# Editing a nanobody against a PIN-family toxin

An aspartate on a beta strand stands out as the only acidic residue in this binding site, which is otherwise built largely from helices and loops. The target is a putative toxin-antitoxin system toxin component of the PIN family, from unclassified Verrucomicrobiota, possibly just one domain of it. All structures and binding effects here are computed, and none is measured.

Target: MKVVFDTNIVASACFWRGTPFDCLVAWAQGRCDAVVSPAILAEYHEILEELRLEYPNRKTVQWADALAGSALLVFPSERATGATTDFDDEMILECALAAEADYIITGDKKHLLPLIEYHGTRIITATVFLRLVAG

Starting nanobody: QVQLQESGGGLVQAGGSLRLSCTYSGQLFGVVAMGWFRQAPGKERETVATILTLVDSTQYADAVKGRFTISRDNAKDTVYLEMNSLKPEDTAVYYCASLRLGYSRYVAVNWGQGTQVTVSS

Backbone model:
Amino acid sequence: MKVVFDTNIVASACFWRGTPFDCLVAWAQGRCDAVVSPAILAEYHEILEELRLEYPNRKTVQWADALAGSALLVFPSERATGATTDFDDEMILECALAAEADYIITGDKKHLLPLIEYHGTRIITATVFLRLVAG
Amino acid sequence: QVQLQESGGGLVQAGGSLRLSCTYSGQLFGVVAMGWFRQAPGKERETVATILTLVDSTQYADAVKGRFTISRDNAKDTVYLEMNSLKPEDTAVYYCASLRLGYSRYVAVNWGQGTQVTVSS
């Protein structure tokens, strides 16, 4: 199954041990195929840089570098303009469309989760994803 | 590229213990896990244990759970396999491998040359 991790999932997984972290462990264990685009990787690094300034003494795990080296890379050509009111969420939808992803994993209750799905890609929480790959 | 060298194999009586070592060199870019595999004569190579490169998360084959422990020492660039309560059916050539992801499964990037483990009854 192909999945796109929203930036809030990757960022949380880098800094804290919670359900987003467990999602990235499941990926690294081969339980799903993560998909990224150049735009998403750039956003991951930008947000992680901001969080490193906010939490300078926190030991982190380099999930974004692991995704850059081992995730499936796609190059979106179709725009998701107007699918959500948040421009940063448009790149997540564009990546999912280009990959024909099965899922988007997000904690965004305001913009992404209310869509439920986008062109055949289901939008789910980290908790729901962990149940799908547990067994 | 990662280069791998196993050591620590040998002959041991059933119920005994061995520790295998795998020293690696080179860059781990694209590598998400390290693993131990084994192949008995006339059988297919099988996974024994894996450990992620970024965190202390391990996985074991059912046949070895509770008896074998995989670990890493980052200061020595070494992956270990502690094998306890050894059985004759553990007799095999043991291989270390660096692993990347390929469509929801591990794919070996590099293999070591292997080290023989022989467990006598």

Numbering is sequential along each chain, not an antibody scheme. Edits are always in the binder, and each candidate is built on and compared with the baseline, the best design so far.

## L101F/S104E

In CDR3, L101 rests against target W27 and A28, while S104 hydrogen-bonds to target D33 through both backbone and side chain. The model reports severely impaired binding, with no reliable placement of the nanobody. Glutamate may repel D33 and phenylalanine may crowd the helix, but the two effects can't be separated.

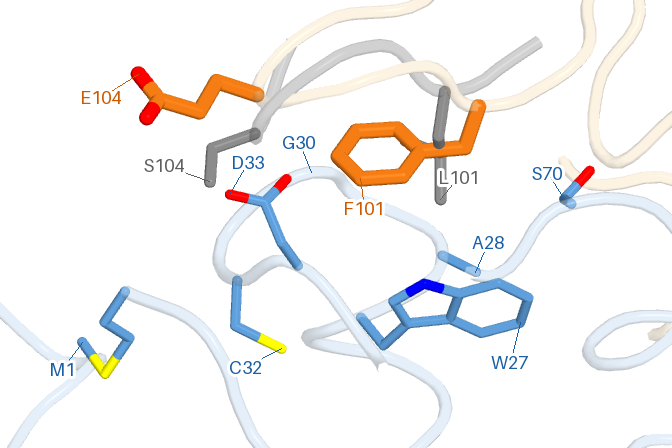
L101F/S104E near target W27, A28 and D33, with old side chains gray, new ones orange and target residues blue. Here and below, any dashes link polar atoms that lie close in one sampled model; the text goes by what most predictions agree on, which may be fewer bonds.

## R100Y

R100, also in CDR3, only grazes target S70. This variant is predicted to bind much worse and has no trustworthy pose. So light a contact doesn't explain the loss; perhaps arginine supports the loop's shape.

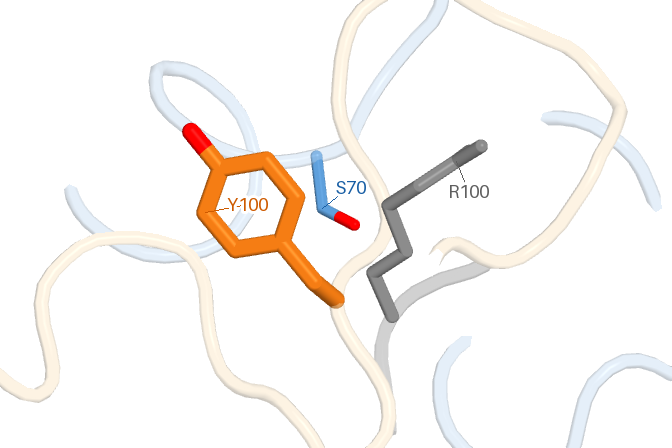
R100Y laid onto the baseline pose, beside target S70.

## R100H

A smaller ring now replaces the arginine next to target S70. The predicted grip is looser than before. H100 brushes target G69 and S70, and binder F29 gains target A68, but binder L52 and Q59 lose their packing on target Q29, as does Y106 on A28. These scattered changes suggest that a ring here shifts how the nanobody sits.

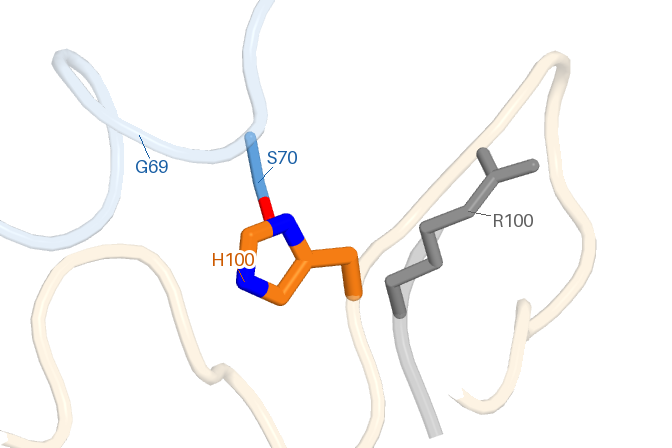
R100H with target G69 and S70.

## V32I

V32 in CDR1 falls just short of packing on target W27, A28 and S70. The edit is computed to enhance affinity and joins the baseline. I32 settles against W27 and A28, so the extra carbon probably closes a small nonpolar gap while keeping valine's branched shape.

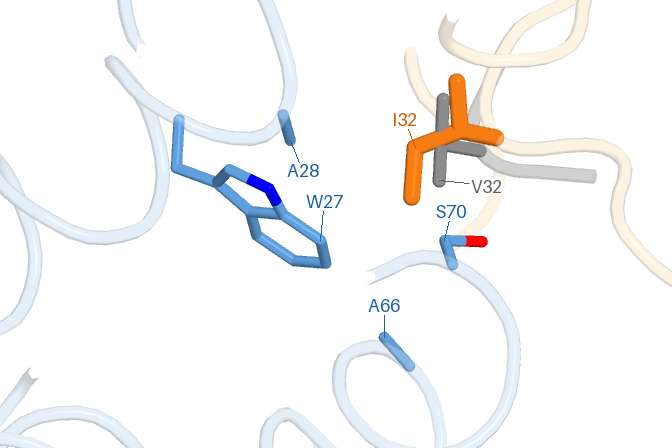
V32I with target W27, A28, A66 and S70.

## S57A/S104R

S57 in CDR2 hydrogen-bonds to target Q29, and S104 to target D33. Predicted affinity goes sharply down. A57 makes only faint contact with target V25 and Q29, and R104 keeps just the backbone bond to D33, with no salt bridge despite the opposite charges. Both positions lose a hydroxyl bond, so either could be responsible.

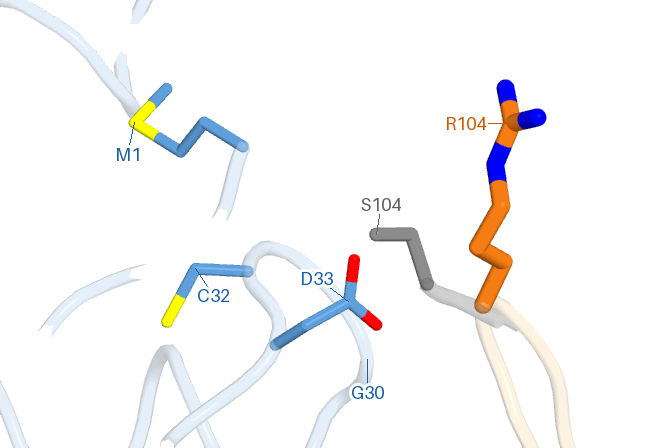
S104R with target M1, G30, C32 and D33.

## L101Y/Y106Q

L101 covers target W27 and A28. Its CDR3 neighbor Y106 lies against target A28 and Q29 and hydrogen-bonds to the A28 backbone. Modelled binding is badly impaired, and the complex has no dependable arrangement. Added bulk at 101 or the missing ring at 106 could each disturb packing around A28.

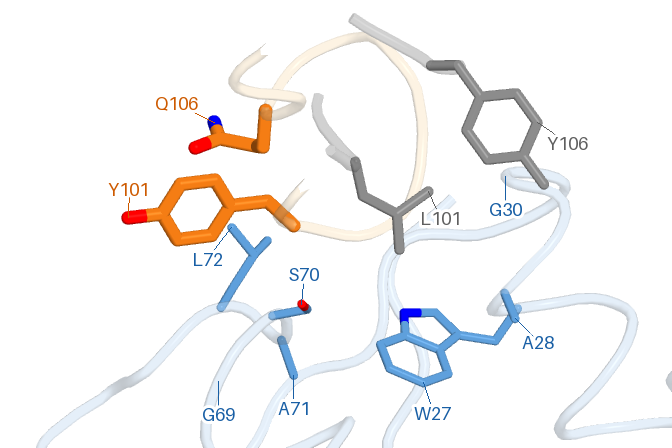
L101Y/Y106Q with target W27, A28, G30 and S70.

## V55M

V55 in CDR2 sits against target F21, V61 and W63. The variant is expected to bind far worse, and the model can't place it with confidence. Methionine is also hydrophobic, so shape is the likely problem: a long, flexible chain may not fit where compact valine does.

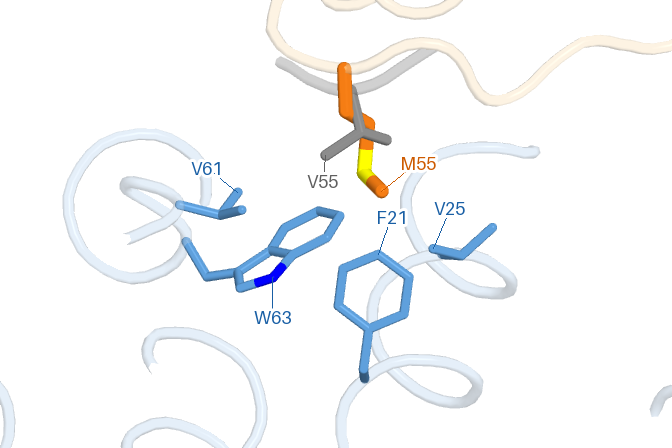
V55M laid onto the baseline pose, among target F21, V25, V61 and W63.

## L54F/S57V

In CDR2, L54 contacts target V61 and W63, and S57 has its hydrogen bond to target Q29. The predicted grip is tighter, and both edits are carried forward alongside V32I.

F54 keeps leucine's partners and reaches target A66. V57 gives up the hydrogen bond and packs against target F21 and V25, while binder R105 gains a backbone-to-backbone bond with target G30. Fuller coverage of this greasy patch plausibly explains the gain, though neither edit can claim it alone. The serine's bond to Q29 appears dispensable in this combination.

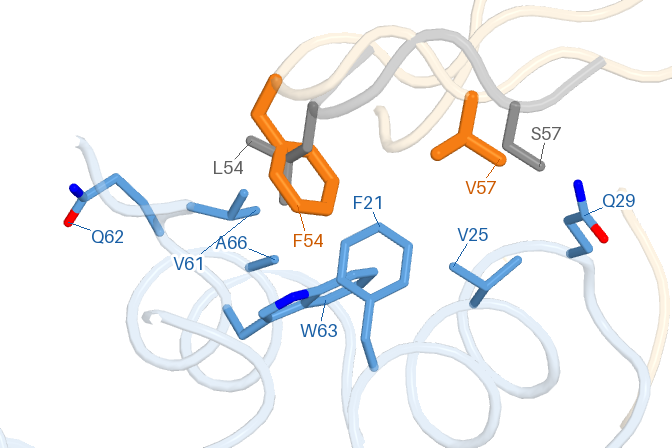
L54F/S57V with target F21, V25, Q29, V61, W63 and A66.

## L101G

This candidate removes the side chain that leans on target W27 and A28. The computed effect is strongly affinity-reducing. G101 has no lasting target contact, and binder R105 loses its bond to target G30, although Y103 picks up packing on target D33. Glycine probably leaves a gap and loosens CDR3. Since both aromatic replacements also appeared in poor candidates, leucine looks well sized here.

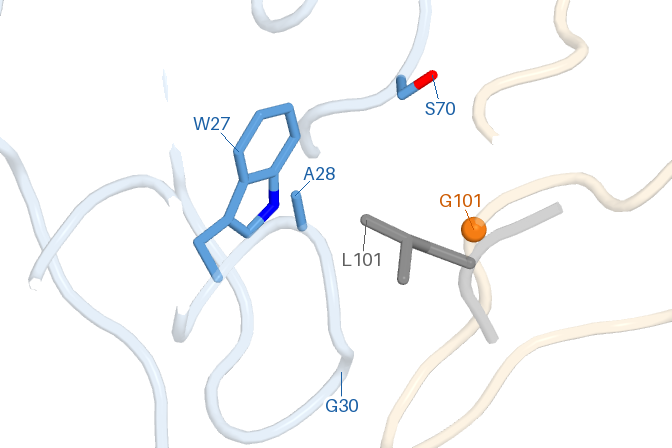
L101G with target W27, A28, G30 and S70.

## Y103R

Y103 in CDR3 lies against target L72. Predicted affinity stays about flat, and the baseline keeps tyrosine. R103 only skims target K2, D33 and L72, which suggests that the ring's packing contributes little or is easily offset.

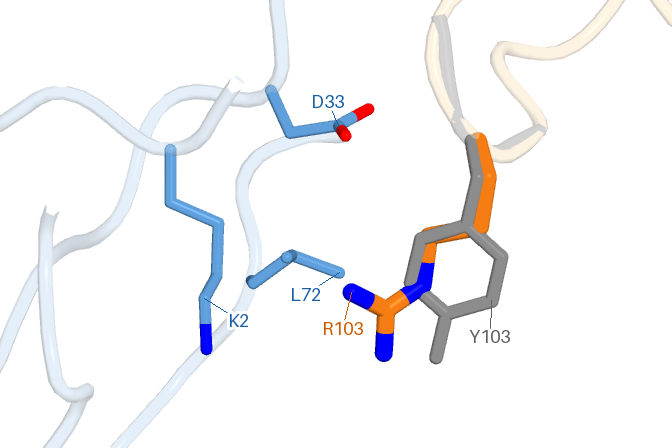
Y103R with target K2, D33 and L72.

## L52S/S104P

L52 in CDR2 packs against target A28, and S104 holds target D33. The model gives greatly impaired binding and no credible pose. Serine offers less nonpolar surface at 52, while proline at 104 has neither a hydroxyl nor a backbone NH to donate. Either could account for the result.

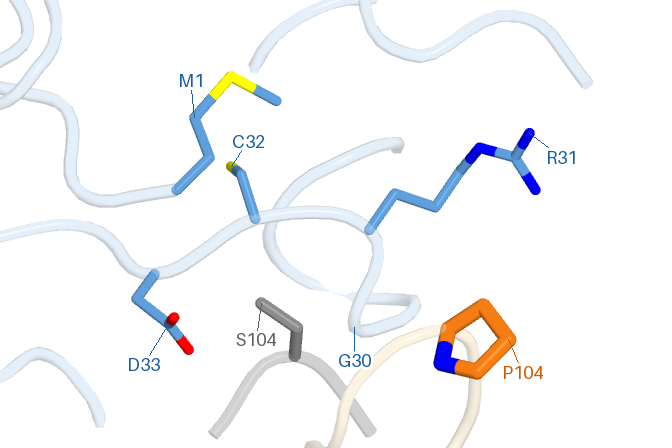
S104P laid onto the baseline pose, near target G30, C32 and D33.

## I32V/S104Y

I32, which contacts target W27 and A28, reverts to valine, and tyrosine replaces the serine bonded to target D33. The variant is predicted to bind much worse, with its position left uncertain. Earlier designs docked with V32, so suspicion falls on tyrosine, whose hydroxyl sits far from where serine's does. The pairing prevents a firm assignment.

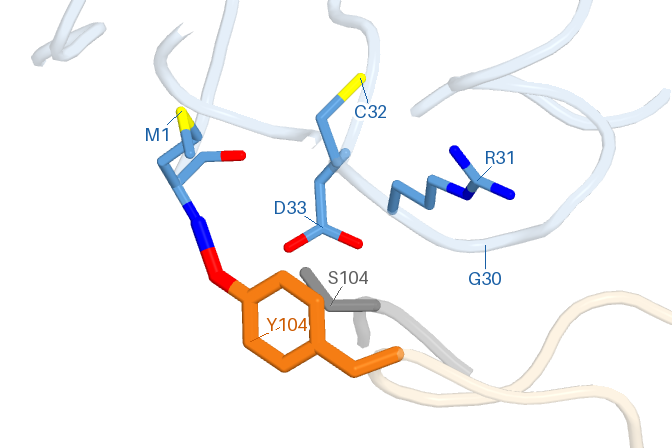
S104Y with target M1, G30, R31, C32 and D33.

## F54L/V109S

F54 touches target V61, W63 and A66, whereas V109 in CDR3 has no stable target contact. The modelled grip is looser. L54 still reaches all of those residues plus target Q62, binder V55 trades target V61 for W63, and S109 stays off the target. The contacts give no clear explanation: the ring may pack better, or V109 may support CDR3.

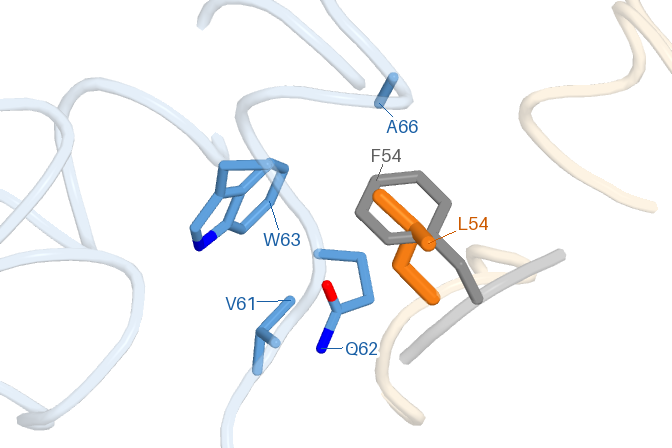
F54L with target V61, Q62, W63 and A66.

## L52D

Aspartate replaces the leucine resting on target A28. The edit is predicted to reduce affinity heavily, and no convincing pose emerges. Burying a charge against alanine's methyl group would cost hydration without supplying a partner. Together with the serine candidate, this suggests that 52 needs a nonpolar side chain.

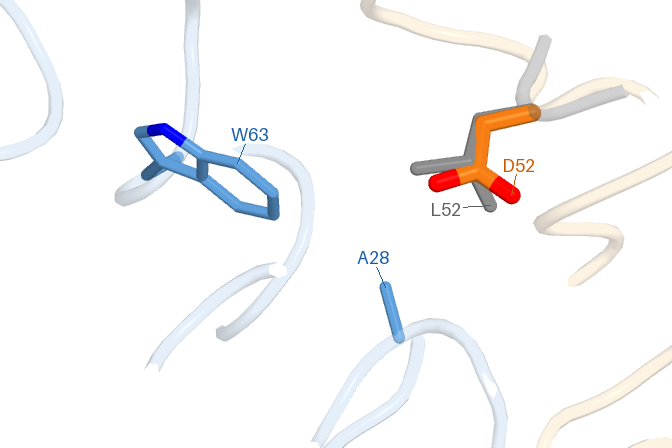
L52D laid onto the baseline pose, near target A28 and W63.

## G30R/S104M

The binder's G30, in CDR1, lightly touches target G69 and S70, and S104 bonds to target D33. Predicted affinity goes down. R30 adds no firmer contact, while M104 loses the D33 bonds and merely brushes the target's own G30. Binder Y103 also leaves target L72, and R105 loses its backbone bond. CDR3 seems to slip without its serine, although G30R may contribute.

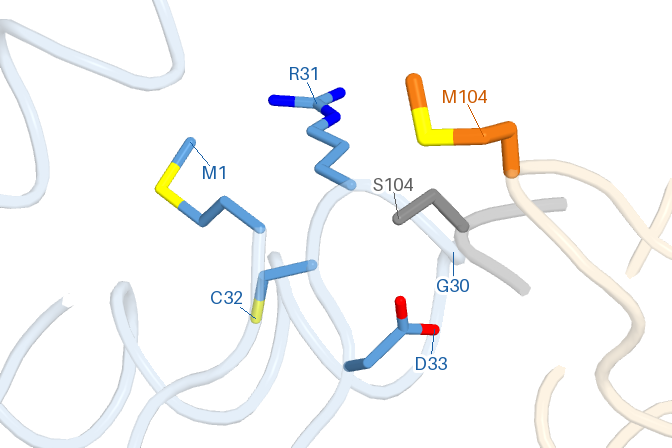
S104M with target M1, G30, C32 and D33.

## What this target wants from a binder

The best design carries V32I/L54F/S57V and is predicted to bind far better than the start, with a confidently modelled interface.

Final nanobody: QVQLQESGGGLVQAGGSLRLSCTYSGQLFGVIAMGWFRQAPGKERETVATILTFVDVTQYADAVKGRFTISRDNAKDTVYLEMNSLKPEDTAVYYCASLRLGYSRYVAVNWGQGTQVTVSS

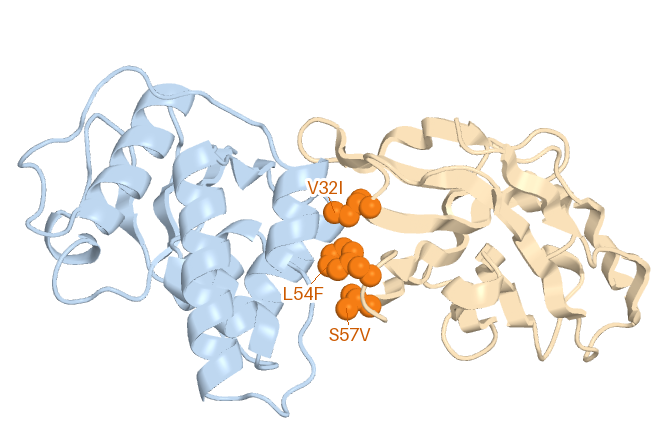
The final complex, with the target pale blue, the binder pale orange and side chains that differ from the start as orange spheres.

The predictions favor closely fitted nonpolar side chains over two patches. Binder I32 and L101 cover target W27 and A28, with L52 also on A28. Binder F54, V55 and V57 cover the surface formed by target F21, V25, V61, W63 and A66. Modest added bulk is favored at 32 and at 54 and 57 together, while 55 prefers compact valine to methionine.

On the polar side, the predictions favor a small hydrogen-bonding residue at 104, facing target D33. Every candidate replacing that serine fares worse, though each also carries a second edit. Binder R105 and Y106 bond to the target backbone at G30 and A28, and Q59 rests on target Q29. Position 103 tolerates tyrosine or arginine.

The predictions argue against aspartate at 52, glycine at 101 and the rings tried at 100, where arginine seems to matter despite hardly touching the target. Aromatics at 101 and glutamine at 106 also look risky, on the weaker evidence of paired edits.